# Fitting an antibody to a DUF427 surface

A surface that mixes aromatic rings, prolines, hydroxyl groups and charges poses a chemical problem: a binder must cover the nonpolar parts without stranding the polar groups that lose their water on contact. Our example is a DUF427 domain-containing protein from Streptomycetaceae, and the binder is an antibody Fv with a heavy and a light chain. All structures here are computed rather than measured, as is every verdict on whether a change strengthens, weakens or preserves binding.

Target sequence: MTPHSPGTSTGTGTGTGAHRVEVVPGTQHVTVTIDGRVVAESRRPLLLFETGLPVRYYLPPQDVDLSLFEPTDTHTTCPFKGEAAYWTYRGTEGGGGPRPDVVWAYPDPLDTVAEIKDHLSFYDTVADISVKDTD

Starting design: VH: QVQLVQSGAEVKKPGASVKVSCRASGYTITDYGTHWVRQAPGQGLEWMGWSLPEIGKTNYTQKFQGRVTLTTDTSINTAYMELSRLRPDDTAVYYCARIKYTEHGIVPDDPWGQGTLVTVSS VL: QSVLTQPPSASGSPGQSVTISCTGTSNNIGRYGGISWYQHHPGKAPKLMIYEVSKRPSGVPDRFSGSKSGNTASLTVSGLQAEDEADYYCNSESKGAKYVFGGGTKLTVL

Residues are numbered sequentially along each chain, not by an antibody numbering scheme. Those marked heavy or light belong to the binder. Each candidate is made from the best design so far and compared with it.

## Heavy CDR3 and light CDR2

The first candidate carries heavy G105L and light K95R, and it is predicted to gain affinity for the target. Heavy G105, in CDR3, only grazes target T77 and C78, whereas the leucine rests against target T76. Light position 95, also in a CDR3, makes no steady contact as lysine or arginine. Elsewhere, heavy H104 gains contact with target Y106, light E52 forms a hydrogen bond to target Y123, and heavy E54 stops resting on target H19.

Covering a threonine with a nonpolar side chain is a plausible benefit, but the two mutations arrive together, so neither can claim the credit. Both are carried forward.

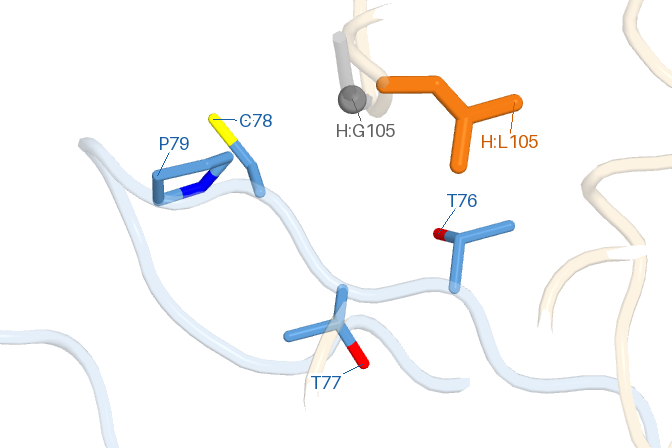
Heavy G105L beside target T76, T77, C78 and P79, with the old side chain in gray, the new one in orange and target residues in blue. Each close-up shows one of several predicted models, with close polar atoms joined by dashes; the text counts only contacts that most of the models share.

The next candidate carries light K55L and, computationally, binds more favorably than the best design so far. Both side chains at this CDR2 position lie against target Y123, so the partner stays while the chemistry changes. Leucine probably suits the ring because it offers hydrocarbon without a charged tip that needs water. The mutation is kept.

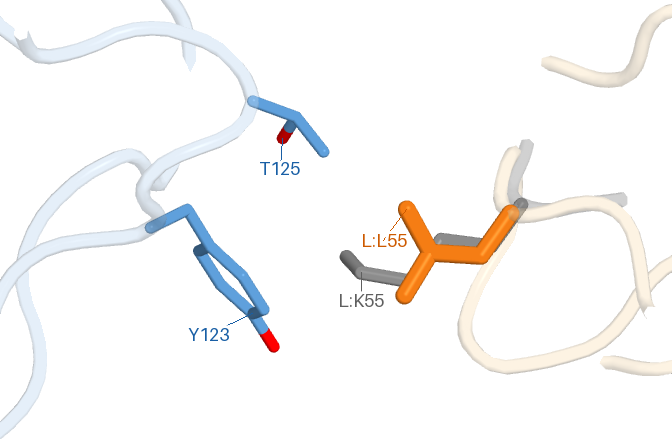
Light K55L with target Y123 and T125.

The light S54R mutant should, by prediction, bind more avidly than the best design so far. Serine at this neighboring position has no steady partner, but arginine reaches target P100. Heavy E54 also gains contact with target F80. The long arginine side chain can lie along a proline ring while its charge stays exposed, which may contribute to the gain. Light R54 joins the design.

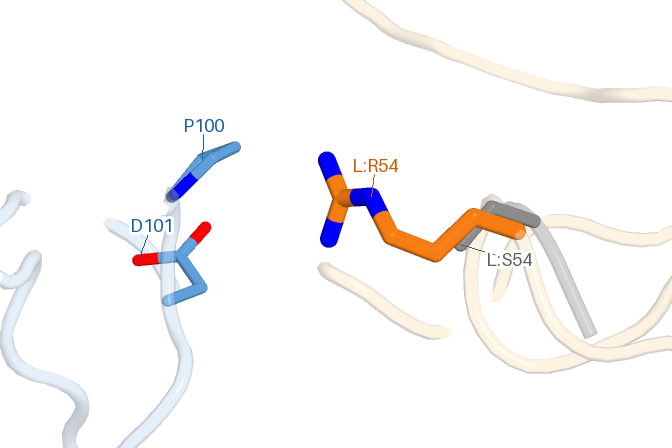
Light S54R with target P100 and D101.

## The light-chain loops along target H75 to T77

For heavy D31N together with light E93Y, there is reason to expect much weaker binding. Heavy D31, in CDR1, touches target A18, and the asparagine holds no steady contact. Light E93, in CDR3, lies against target T76 and T77 and hydrogen-bonds to both the side chain and the backbone of T77. Tyrosine still touches T77 but makes neither bond. The binder settles differently, with heavy L52 and E54 leaving target F80.

A bulky ring may be a poor substitute for a carboxylate that pairs with a hydroxyl and a backbone amide, though heavy D31N could share the blame. Neither mutation is kept.

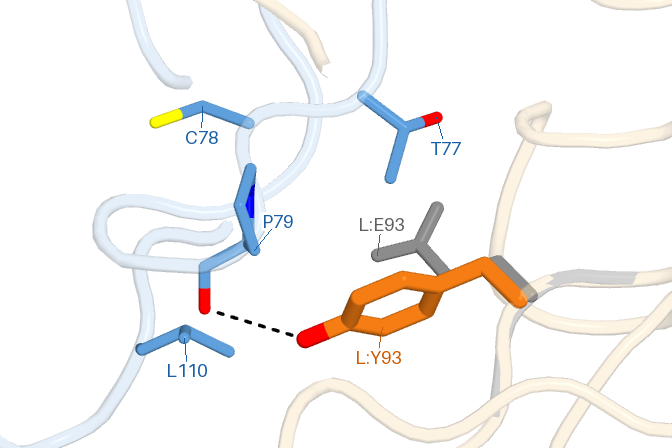
Light E93Y near target T77, C78 and P79, with the old binder laid onto the new pose.

The binder bearing light R31Y and light E52A is predicted to engage the target far less tightly than the best design so far. Light R31, in CDR1, leans on target H75, shares a backbone-to-backbone hydrogen bond with it, and forms a salt bridge with target E83. Tyrosine keeps none of this and merely brushes target T125. Alanine at light 52 gives up the hydrogen bond to target Y123, and the binder as a whole moves. With polar links removed at both positions, we cannot apportion the loss. The pair is dropped.

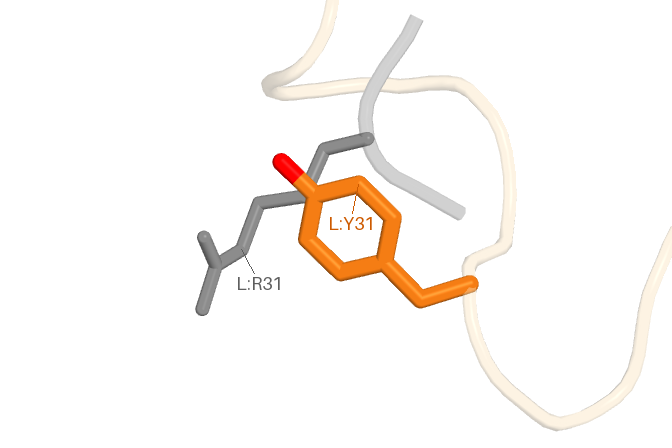
Light R31Y, with the old binder laid onto the new pose and no target residue close enough to be drawn.

## The heavy-chain loops

Applied to the best design so far, heavy H104L with light R54S is predicted to disfavor binding. Heavy H104 sits among target T76, Y86, W104 and Y106 and hydrogen-bonds to both tyrosines. Leucine keeps the backbone bond to target C78 and touches target Y86, W104 and Y123, but its side chain cannot form hydrogen bonds. Light S54, meanwhile, no longer reaches target P100.

An aromatic pocket with hydroxyl groups may need more than hydrocarbon. However, this candidate also undoes an earlier gain, so it does not isolate the histidine's role. It is set aside.

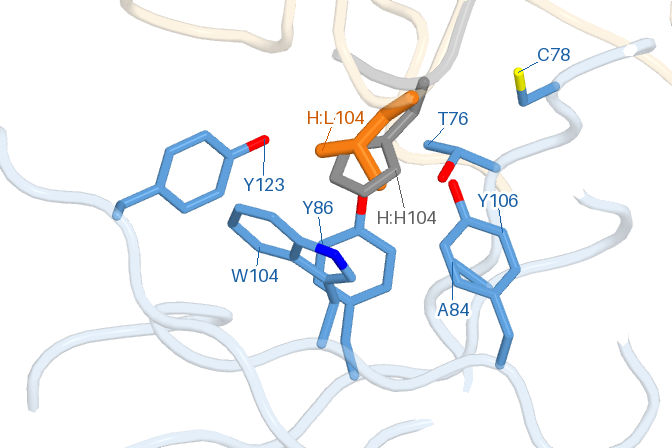
Heavy H104L among target T76, C78, Y86, W104, Y106 and Y123.

The heavy I106L variant is expected to lose a great deal of affinity. Both isomers contact target P79 from CDR3. Heavy E54 trades target F80 for A18, and heavy E103 and H104 even gain hydrogen bonds, so the contacts do not explain a loss this large. Perhaps isoleucine's branch, which is closer to the backbone, helps shape the loop. Isoleucine stays.

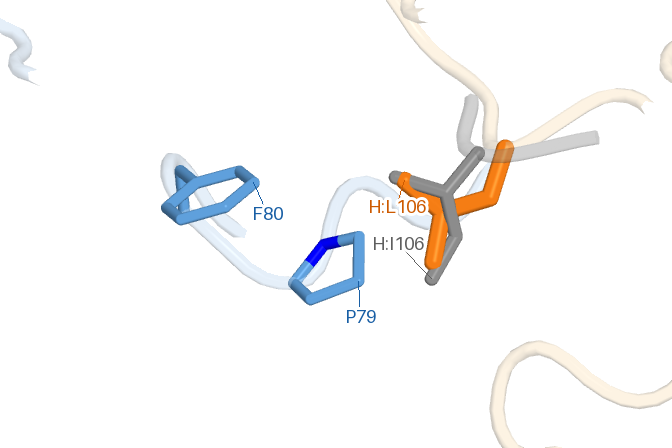
Heavy I106L with target P79 and F80.

With heavy K57L, the computed binding is far less favorable than that of the best design so far. The CDR2 lysine has no steady target contact, while leucine meets target P79 and F80. That sounds attractive, but the binder repositions: heavy L52 and E54 lose target F80, and heavy D31 loses target A18. The leucine may be competing for a patch that its neighbors already cover. Lysine is retained.

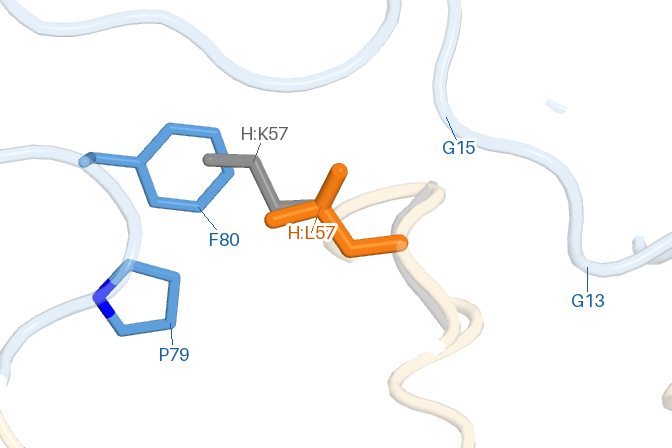
Heavy K57L near target G13, G15, P79 and F80, with the old binder laid onto the new pose.

The heavy T30D mutant should bind, in the model, about as well as the best design so far. This CDR1 threonine only skims target G17 and A18, and aspartate has no steady partner. Apparently there is little to lose here and nothing for the new charge to gain. The design keeps threonine.

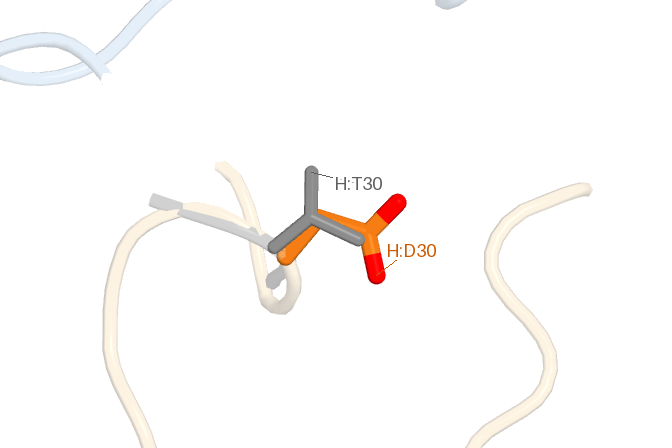
Heavy T30D, with no target residue close enough to be drawn.

## Between the rim and the aromatic pocket

There is reason to expect that light R31L makes binding neither much stronger nor much weaker. Leucine gives up the salt bridge to target E83, but preserves backbone hydrogen bonding with target H75 and touches target D73. Light R54 also loses target P100, so neither that contact nor the salt bridge appears indispensable.

The earlier tyrosine, accompanied by light E52A, loses the backbone link that leucine keeps. That link may therefore matter more than the charge. With no clear gain, light R31 remains.

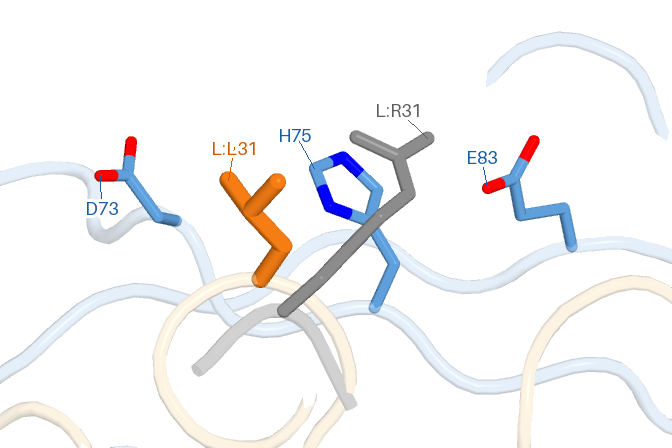
Light R31L with target D73, H75 and E83.

The binder bearing heavy T102M and light R54G is modelled as engaging the target far less tightly than the best design so far. Threonine and methionine alike make only glancing contact with target E50 and L53 from heavy CDR3. Glycine at light 54 loses target P100, and heavy E54 leaves target F80. Removing the arginine may cost its earlier benefit, and glycine may loosen the loop, but the methionine's share is unknown. Both mutations are discarded.

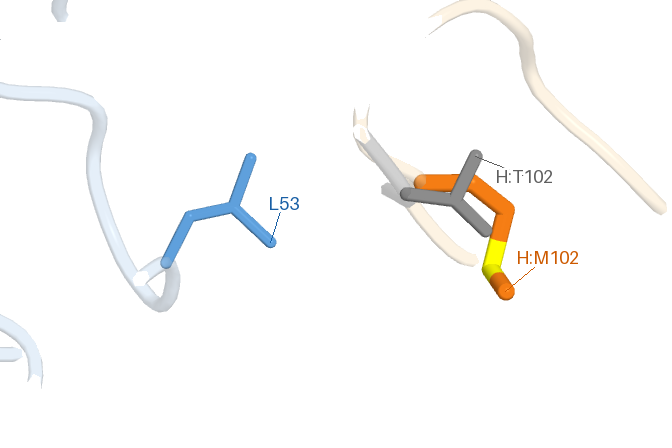
Heavy T102M beside target L53.

Applied to the best design so far, light L55K strongly disfavors predicted binding. In this design leucine covers target Y123 and T125. Lysine still lies against Y123 and even adds a hydrogen bond to it, but loses T125. This reversal agrees with the earlier forward mutation: a new hydrogen bond probably cannot repay the loss of nonpolar cover and the cost of partly burying a charge. Leucine stays.

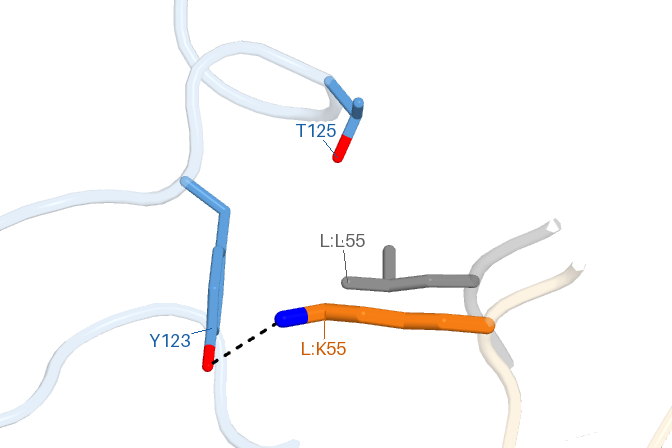
Light L55K with target Y123 and T125.

The heavy E54F variant is predicted to keep roughly the affinity of the best design so far. Glutamate at this CDR2 position touches target G17 and F80, and phenylalanine touches both while adding target H19. The glutamate's partners vary from candidate to candidate, suggesting a loosely fitted edge where a ring brings little advantage. The mutation is not adopted.

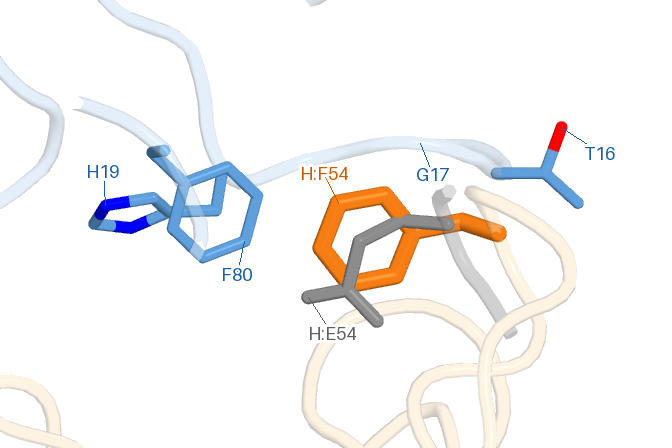
Heavy E54F with target T16, G17, H19 and F80.

Computationally, the binder carrying heavy H104T binds less favorably than the best design so far. Threonine preserves the backbone bond to target C78, a hydrogen bond to target Y86 and contact with target W104, and its backbone bonds to target T76. It no longer reaches target Y106 or lies against the Y86 ring. Since this mutation stands alone, it supports the inference that histidine's combination of a flat ring and polar nitrogens suits the pocket. Histidine is retained.

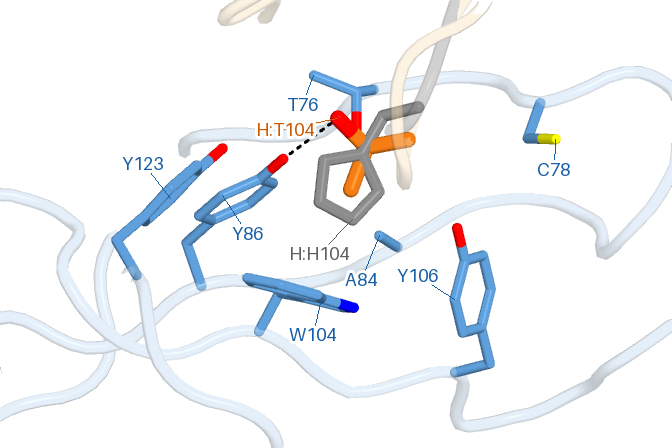
Heavy H104T among target T76, C78, Y86, W104, Y106 and Y123.

## The interface as a whole

The best design overall carries heavy G105L with light S54R, K55L and K95R. It is predicted to bind far better than the starting design, and its interface is modelled with confidence.

Final design: VH: QVQLVQSGAEVKKPGASVKVSCRASGYTITDYGTHWVRQAPGQGLEWMGWSLPEIGKTNYTQKFQGRVTLTTDTSINTAYMELSRLRPDDTAVYYCARIKYTEHLIVPDDPWGQGTLVTVSS VL: QSVLTQPPSASGSPGQSVTISCTGTSNNIGRYGGISWYQHHPGKAPKLMIYEVRLRPSGVPDRFSGSKSGNTASLTVSGLQAEDEADYYCNSESRGAKYVFGGGTKLTVL

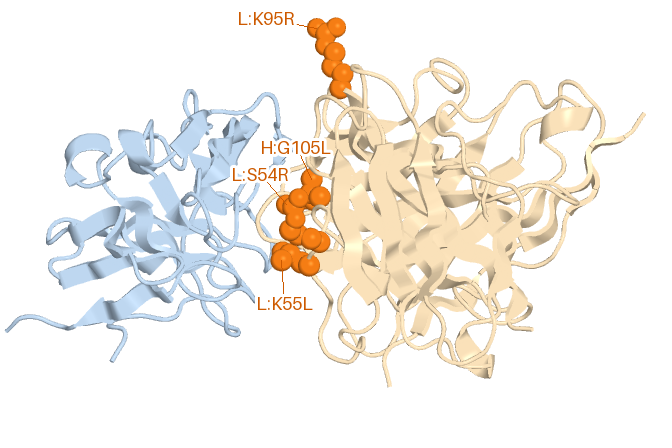
The whole final complex, with the target in pale blue, the binder in pale orange and side chains that differ from the start as orange spheres.

The predictions favor a polar ring at heavy 104 among the target's aromatic residues, isoleucine at heavy 106 against target P79, leucine at light 55 over target Y123 and T125, and arginine at light 54 near target P100. Heavy L105 against target T76 belongs to a favorable pair. The carboxylates of light E93 and E52, bonded to target T77 and Y123, look worth preserving, although neither is changed alone. Heavy E103 forms a salt bridge with target R56, and heavy L52, I55 and Y101 cover target F80, but these positions are untested.

Heavy 30, heavy 54 and light 31 tolerate at least some substitutions, the last perhaps only while its backbone still meets target H75. The predictions argue against lysine at light 55, threonine at heavy 104, leucine at heavy 57 or 106, and mutations that dislodge the binder from its established position, even when they bring new contacts.